# Tuning a nanobody against a Flavobacteriaceae endonuclease

The nanobody covered a mostly helical surface in the C-terminal part of a Flavobacteriaceae endonuclease, where tyrosines and aliphatic side chains lay among lysines and a histidine. All structures and binding outcomes described here came from computational prediction, and none was measured.

Target sequence: MYYVYILYSASLNKYYVGHTENVDLRLDQHNTKFFKNSWTAHSDDWIIFHTILCESKTQALKIERHIKNMKSRKYYFNLVQYSDIELKLKEKYKD

Starting nanobody: EVQLVESGGGLVQPGGSLRLSCAASGRTSSVKTMAWFRQAPGQEREFVAGILLFLDFTLYADSVRGRFTNSRDNSKNTLYLQMNSLRAEDTAVYYCAADDDFNLGKNPSDSDYDYWGQGTLVTVSS

Modelled complex:
């Protein structure tokens, strides 16, 4: 099972987009600065803003790239607010 | 620059139907959101329907949900608004709007849109 995730840090007022097989583990890794050279290591208050369960790793990578390319907080809020967007993304990037 | 031209307005009886068109031209590749707004005499401009272009995801105002339908002709850069079961309160000037960002938040506002057409009048009267 693969997830695309969006994290939010209140102290940085920033979002981070990634993919993982385990959202809880990945969140903990960000908050404990496991990725020391990542810019996300500047904060330890990351929270899950949204997650998308994907049908494959390939789908997750395509959806992650799409969301990163949008570069829009408004779009991230749309993803939370309108579940049909997520369904359409999973259909668009279906294997 | 993006240019928007609305058409299809007119006089129609209550219960009737009308289809509005919005033709987009210019630098349309950056446009993420298009929307229909309307303004009745003496009223503020209000959101009617909007669409996120890359997925054809449409949001409708509560007052028109189930009666109005957005659709597109991608080959012509044209957004359509099919208006069915029209009522007297639907009488307004209808405007097409567009923006380079994702402006389908909880309360879409006309101030969030950079590009506007000139409007097309819809009159619903017996």
């Amino acid at each position: 099972m693969y997830y695309v995730y969006i994290l939010y840090s209140a102290s940085l007022n920033k979002y981070y987009v990634g993919h993982t097989e385990n959202v809880d583990l990945r969140l903990d890794q960000h908050n404990t600065k496991f990725f020391k050279n990542s810019w996300t290591a500047h904060s330890d208050d990351w929270i899950i803003f949204h997650t998308i369960l994907c049908e494959s790793k390939t789908q997750a990578l395509k959806i992650e790239r799409h969301i990163k390319n949008m570069k829009s907080r408004k779009y991230y809020f749309n993803l939370v607010q309108y579940s049909d967007i997520e369904l359409k993304l999973k259909e668009k990037y279906k294997d | 620059e993006v240019q928007l031209v609305e058409s299809g307005g007119g006089l129609v009886q209550p219960g009737g139907s009308l289809r509005l068109s919005c033709a987009a031209s210019g630098r349309t590749s950056s446009v993420k959101t298009m929307a229909w707004f309307r303004q009745a005499p003496g009223q503020e401009r209000e959101f009617v329907a909007g669409i996120l272009l890359f997925l054809d995801f449409t949001l409708y105002a509560d007052s028109v949900r189930g009666r109005f339908t957005n659709s597109r002709d991608n080959s012509k850069n044209t957004l359509y608004l099919q208006m069915n079961s029209l009522r007297a309160e639907d009488t307004a000037v209808y405007y097409c709007a567009a923006d380079d960002d994702f402006n389908l938040g909880k309360n879409p506002s006309d101030s969030d849109y950079d590009y506007w057409g000139q409007g097309t009048l819809v009159t619903v009267s017996s």

Numbering is sequential along each chain and follows no antibody scheme. Initially, the binder's CDR2 laid Leu52, Phe54, Leu55, Phe57 and Leu59 against the target, while CDR3 added packing and hydrogen bonds through residues 101 to 105. Each trial was built on and compared with the incumbent, the best design up to that point.

## Trial 1: p.Phe54Ser + p.Leu104Phe + p.Lys106Phe

Together, p.Phe54Ser + p.Leu104Phe + p.Lys106Phe were predicted to weaken binding greatly and were discarded. Binder Phe54 had rested against target His66 and Tyr75, and the Leu104 backbone had hydrogen-bonded to target Tyr82, while Lys106 was peripheral. The variant could not be placed reliably, and removing one ring could not be separated from adding two.

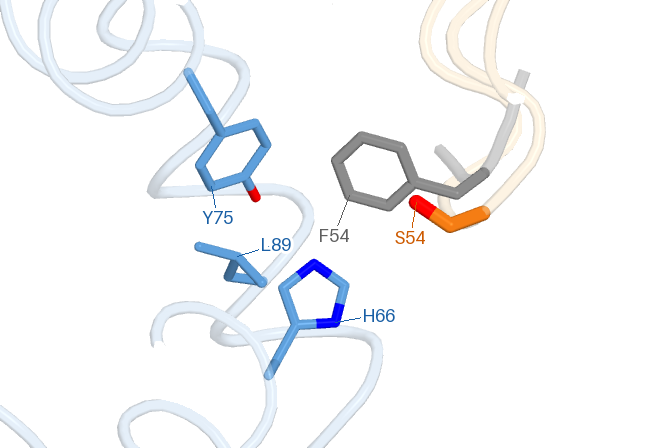
The p.Phe54Ser site, with the old side chain gray, the new one orange, and target His66, Tyr75 and Leu89 blue. Only one of the repeated predictions is pictured each time, with dashes for its possible hydrogen bonds; some don't hold up in repeat predictions, and the text doesn't count them.

## Trial 2: p.Leu104Ile + p.Gly105Asn + p.Lys106Arg

Predicted affinity hardly moved with p.Leu104Ile + p.Gly105Asn + p.Lys106Arg, so the incumbent stayed. Binder positions 104 and 105 lost their backbone hydrogen bonds to target Tyr82, but Arg106 gained one, perhaps in compensation.

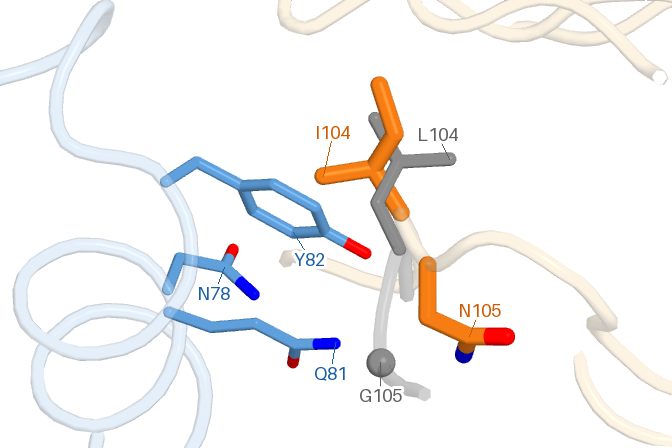
The p.Leu104Ile + p.Gly105Asn replacements beside target Asn78, Gln81 and Tyr82.

## Trial 3: p.Leu55Pro

On its own, p.Leu55Pro was expected to reduce affinity and was dropped. The leucine had packed against target Lys88 and Leu89, whereas the proline variant had no dependable binding geometry. Proline has less reach and restricts the backbone, either of which could have unsettled CDR2.

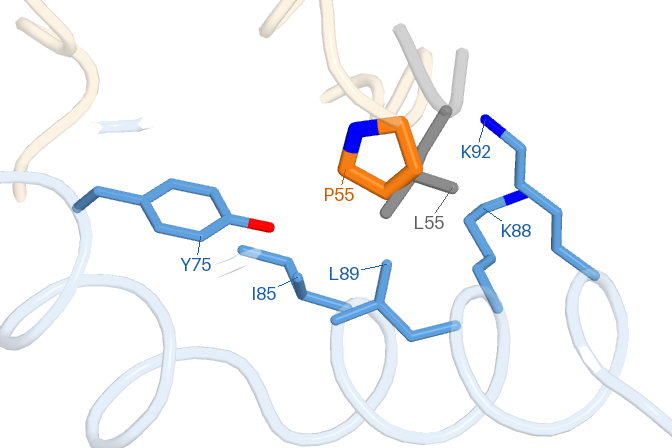
The p.Leu55Pro site with target Tyr75, Ile85, Lys88, Leu89 and Lys92.

## Trial 4: p.Leu52Thr + p.Leu55Trp + p.Leu104Ser

With p.Leu52Thr + p.Leu55Trp + p.Leu104Ser, binding was predicted to weaken sharply, and the incumbent stood. The three leucines had engaged target Ile85, Lys88, Leu89 and Tyr82. No convincing complex emerged, possibly because two became small and polar while the third grew much bulkier.

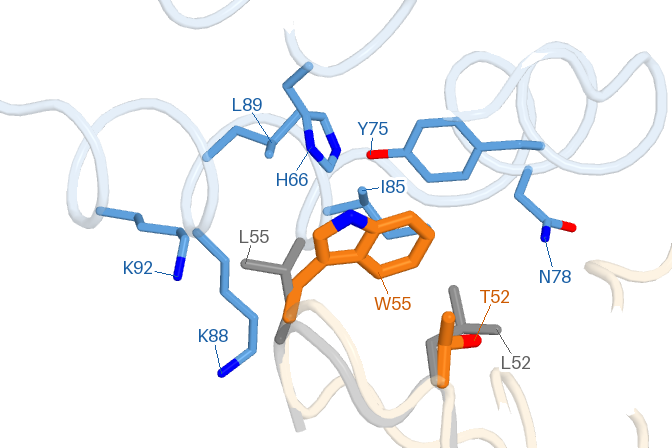
The p.Leu52Thr + p.Leu55Trp replacements overlaid on the earlier pose, near target Tyr75, Ile85, Lys88 and Leu89.

## Trial 5: p.Phe54Leu + p.Lys106Asp

The pair p.Phe54Leu + p.Lys106Asp was expected to reduce affinity substantially and was set aside. It removed the ring beside target His66 and Tyr75 and reversed a charge that had only grazed target Gln81 and Tyr82. The resulting pose was too uncertain to interpret.

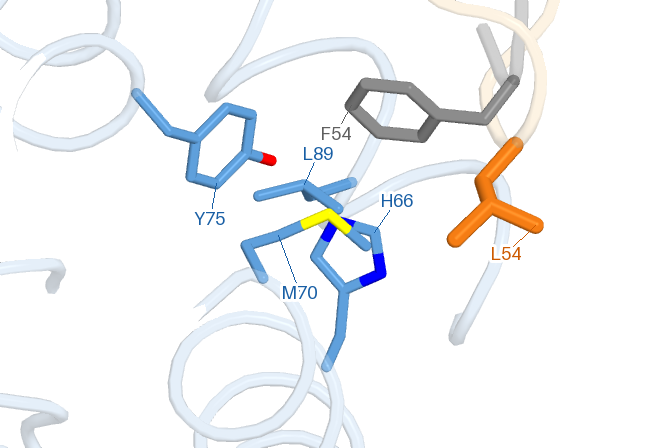
The p.Phe54Leu site among target His66, Met70, Tyr75 and Leu89.

## Trial 6: p.Phe54Tyr + p.Leu55Tyr + p.Leu104Ile

Much weaker binding was predicted for p.Phe54Tyr + p.Leu55Tyr + p.Leu104Ile, which was not kept. Binder Ile104 had been tolerated in trial 2, casting suspicion on the tyrosines. They may have crowded the surface around target His66, Tyr75 and Leu89, though no trustworthy pose was available to confirm this.

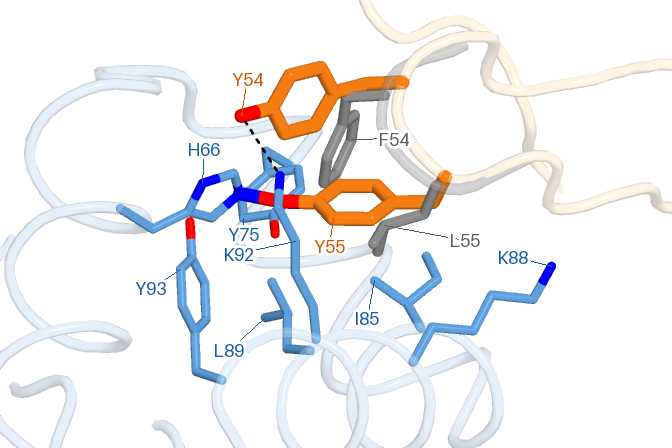
The p.Phe54Tyr + p.Leu55Tyr replacements near target His66, Tyr75, Lys88 and Leu89.

## Trial 7: p.Phe54Tyr + p.Phe102Glu + p.Gly105Thr

Combining p.Phe54Tyr + p.Phe102Glu + p.Gly105Thr was expected to reduce affinity severely, leaving the incumbent in place. Binder Phe102 had covered target Met70, Ser72 and Tyr75, a patch that would plausibly suit glutamate poorly. With three replacements and no settled pose, however, the cause remained open.

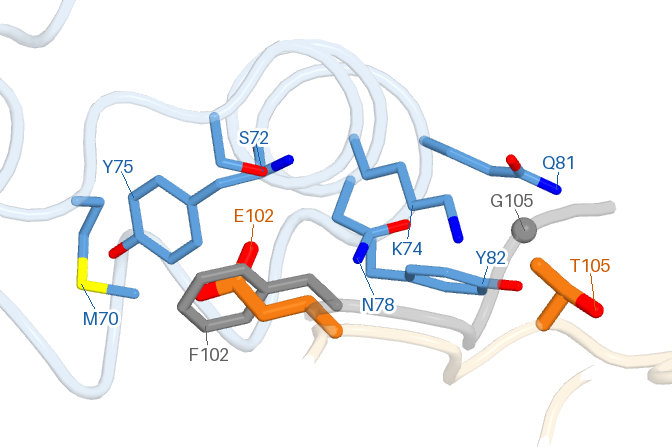
The p.Phe102Glu + p.Gly105Thr replacements near target Met70, Ser72, Tyr75 and Tyr82.

## Trial 8: p.Asp101Thr

The replacement p.Asp101Thr was predicted to weaken binding and was rejected. The aspartate had hydrogen-bonded to target Ser72 and lain against target Lys74. Threonine's contacts could not be assigned, but a carboxylate probably suited that hydroxyl and nearby positive charge better.

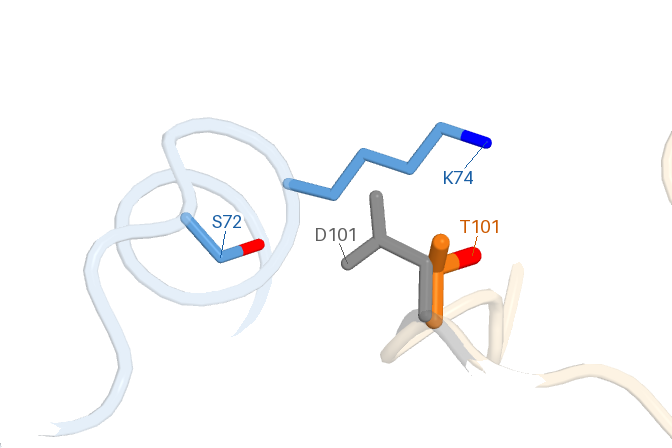
The p.Asp101Thr site beside target Ser72 and Lys74.

## Trial 9: p.Ser30Asp + p.Lys106Tyr

The pair p.Ser30Asp + p.Lys106Tyr was expected to enhance affinity and gave a new incumbent. Binder position 30, in CDR1, made no persistent contact before or after, and Tyr106 merely brushed target Tyr82. Nearby, binder Leu104 gained packing against target Asn78, while Gly105 lost its backbone hydrogen bond to target Tyr82. These shifts did not clearly explain the gain.

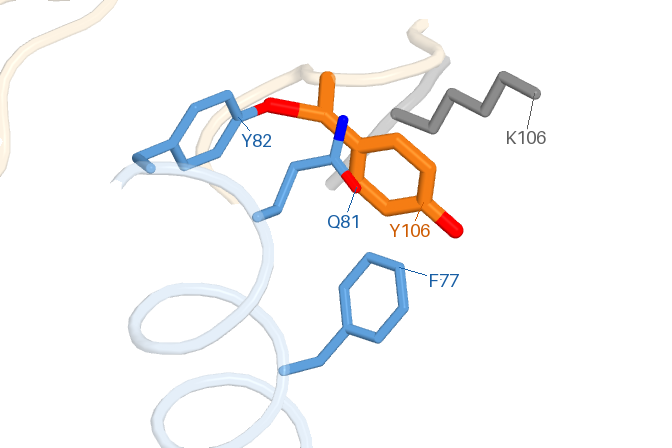
The p.Lys106Tyr site with target Phe77, Gln81 and Tyr82.

## Trial 10: p.Phe54Asp

On its own, p.Phe54Asp was predicted to strengthen binding and was carried forward. Phenylalanine had packed against target His66, Tyr75 and Leu89. Aspartate hydrogen-bonded to both His66 and Tyr75 while packing against them and target Met70. Binder Leu52 also gained contact with target Tyr75, and binder Leu55 with target His66.

Histidine and tyrosine can both donate hydrogen bonds, so a compact carboxylate probably satisfied polar groups that the phenyl ring had only covered. The serine, leucine and tyrosine tried earlier lacked that group, although none was tested alone.

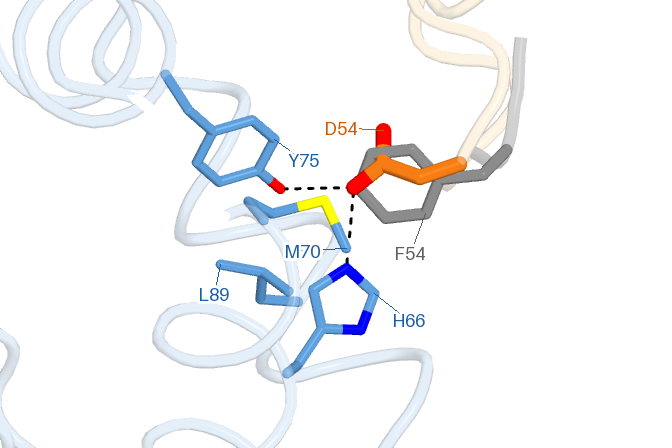
The p.Phe54Asp site among target His66, Met70, Tyr75 and Leu89.

## Trial 11: p.Asn107Gln + p.Ser111Trp

Reduced affinity was expected from p.Asn107Gln + p.Ser111Trp, so neither was retained. These CDR3 positions made no stable target contact in either design. Binder Asp101 gained packing against target Lys74 and binder Leu52 lost it against target Tyr75, an exchange that offered no clear explanation.

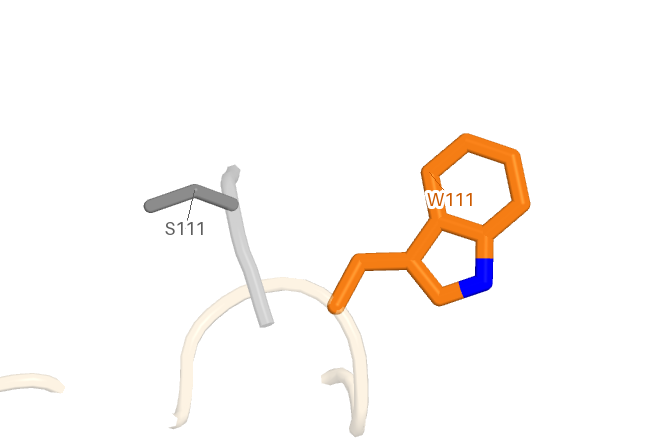
The p.Ser111Trp site with the old binder overlaid on the new pose and no target residue near enough to draw.

## Trial 12: p.Leu52Asn + p.Asp56Tyr + p.Asn103Tyr

Binding was predicted to weaken greatly with p.Leu52Asn + p.Asp56Tyr + p.Asn103Tyr, and the incumbent held. Binder Leu52 had packed against target Tyr75 and Ile85, whereas Asp56 and Asn103 had only skimmed target Lys88 and Lys74, respectively. The variant found no well-defined position, perhaps through lost hydrophobic contact or added bulk at the edges.

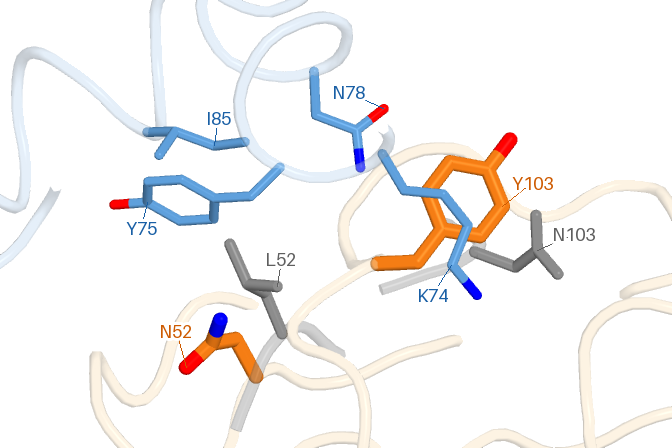
The p.Leu52Asn + p.Asn103Tyr replacements with target Lys74, Tyr75, Asn78 and Ile85.

## Trial 13: p.Phe57Ala

The replacement p.Phe57Ala was expected to reduce affinity sharply and was discarded. The ring had spanned target Tyr82, Asp84 and Ile85, but alanine reached only Ile85 and Lys88. Packing also disappeared between binder Leu52, Asp54 and Leu104 and target Tyr75, His66 and Tyr82, respectively, although Leu52 picked up target Asn78. The ring therefore seemed to help seat both loops.

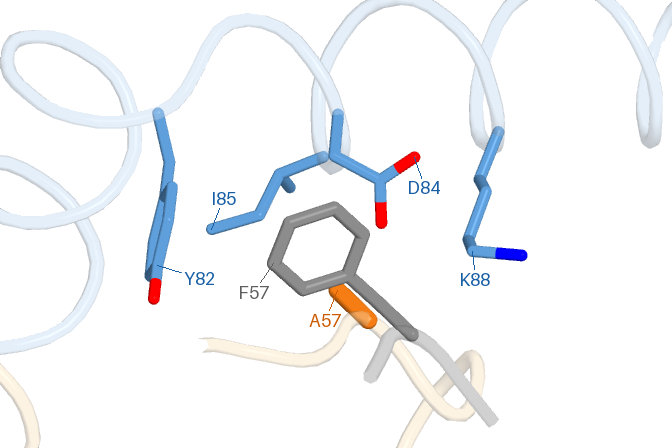
The p.Phe57Ala site with target Tyr82, Asp84, Ile85 and Lys88.

## Trial 14: p.Phe102Tyr + p.Asp110Arg

After p.Phe102Tyr + p.Asp110Arg, predicted binding was essentially unchanged, and the incumbent remained. Binder Tyr102 preserved the packing against target Met70, Ser72, Lys74 and Tyr75 and the backbone hydrogen bond to Asn78, suggesting room for a hydroxyl. Binder position 110 lost only a glancing contact with target Lys74.

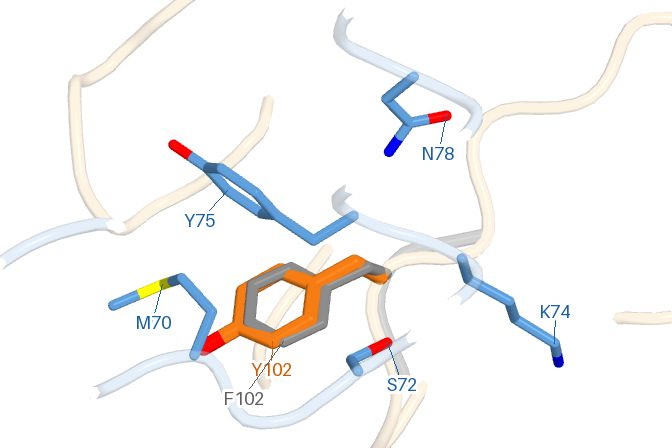
The p.Phe102Tyr site with target Met70, Ser72, Lys74, Tyr75 and Asn78.

## Trial 15: p.Leu55Phe + p.Phe57Asp + p.Phe102Tyr

A large reduction in affinity was expected from p.Leu55Phe + p.Phe57Asp + p.Phe102Tyr, which was dropped. No reliable complex was obtained. Since binder Tyr102 had just been tolerated, CDR2 was the likelier cause: position 55 grew bulkier, and position 57 traded its ring for a negative charge near target Asp84.

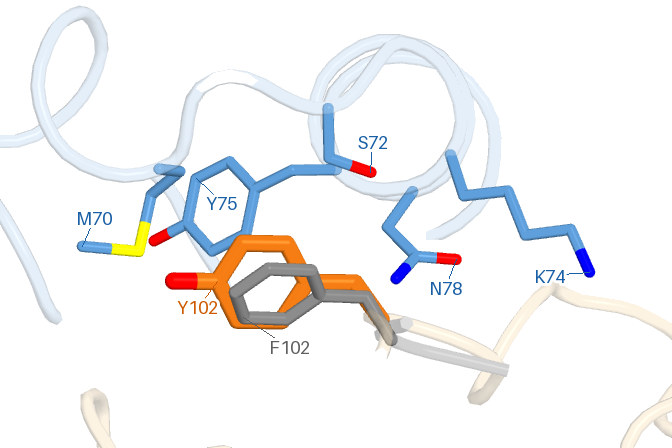
The p.Phe102Tyr replacement overlaid on the earlier pose, with target Met70, Ser72, Lys74, Tyr75 and Asn78.

## Trial 16: p.Asn107Ser + p.Tyr113Asp + p.Asp114Tyr

Together, p.Asn107Ser + p.Tyr113Asp + p.Asp114Tyr were predicted to strengthen binding and joined the incumbent. None of these CDR3 positions consistently touched the target, before or after. Binder Leu52 actually lost its packing against target Tyr75 and Ile85, and binder Leu104 its backbone hydrogen bond to target Tyr82. The contacts did not account for the improvement, though an effect on loop conformation was conceivable.

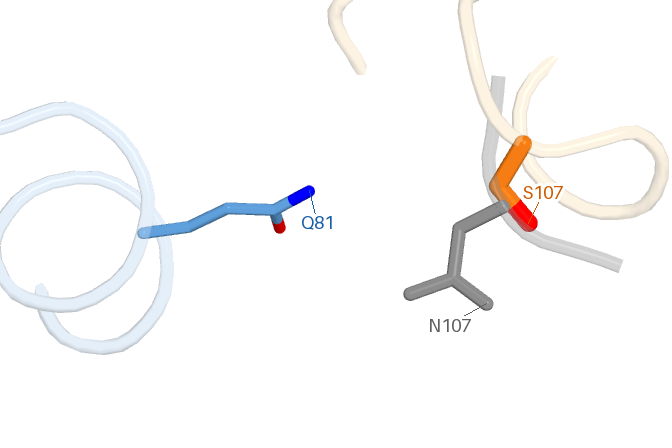
The p.Asn107Ser site with target Gln81.

## Trial 17: p.Leu55Glu + p.Asp56Ser + p.Phe102Trp

Combining p.Leu55Glu + p.Asp56Ser + p.Phe102Trp was predicted to weaken binding severely, so the incumbent stayed. Binder Leu55 had nestled among target His66, Lys88, Leu89 and Lys92, and binder Phe102 against target Met70, Ser72 and Tyr75, while Asp56 was marginal. The variant's placement was uncertain. Glutamate may have sacrificed nonpolar packing despite the nearby lysines, or tryptophan may have been too large.

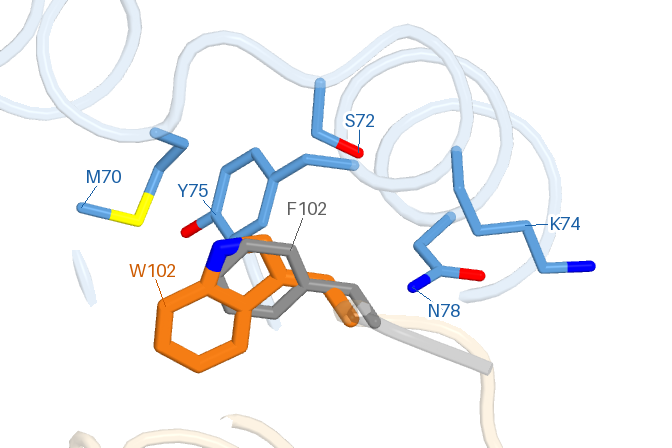
The p.Phe102Trp replacement overlaid on the earlier pose, with target Met70, Ser72, Lys74, Tyr75 and Asn78.

## The resulting design and the target's preferences

The best design came from trial 16 and carried p.Ser30Asp + p.Phe54Asp + p.Lys106Tyr + p.Asn107Ser + p.Tyr113Asp + p.Asp114Tyr. It was predicted to bind far more strongly than the starting nanobody, through a confidently modelled interface.

Final nanobody: EVQLVESGGGLVQPGGSLRLSCAASGRTSDVKTMAWFRQAPGQEREFVAGILLDLDFTLYADSVRGRFTNSRDNSKNTLYLQMNSLRAEDTAVYYCAADDDFNLGYSPSDSDDYYWGQGTLVTVSS

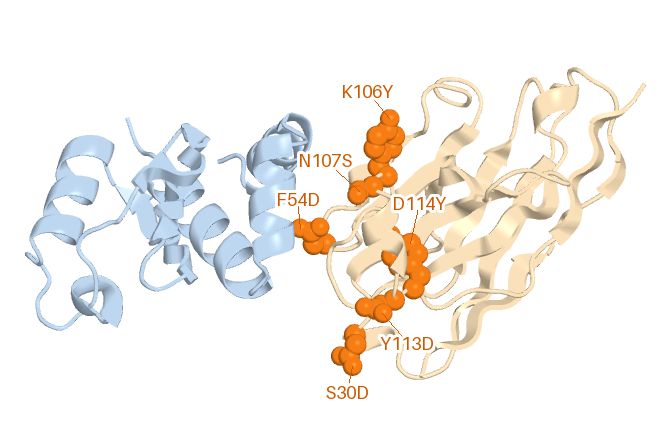
The whole final complex, with the target pale blue, the binder pale orange, and side chains that differ from the start as orange spheres.

In CDR2, the predictions favored aspartate at 54 to hydrogen-bond with target His66 and Tyr75, leucine at 55 against target Lys88 and Leu89, and phenylalanine at 57 across target Tyr82, Asp84 and Ile85. Binder Leu59, never varied, also lay against target Tyr82.

In CDR3, they favored aspartate at 101 for target Ser72, and phenylalanine or tyrosine at 102 over target Met70 and Tyr75. Binder Leu104 packed against target Tyr82, while binder Asn103 and Asp110 met target Lys74, the latter through a salt bridge. The peripheral replacements earned their place only as groups.

The clearest things to avoid were proline at 55, alanine at 57 and threonine at 101. Larger or charged residues at 55, polar ones at 52, and glutamate or tryptophan at 102 were also disfavored, but only in combinations. Overall, the predictions favored closely fitted hydrophobic side chains, with short carboxylates where the target offered hydrogen-bond donors.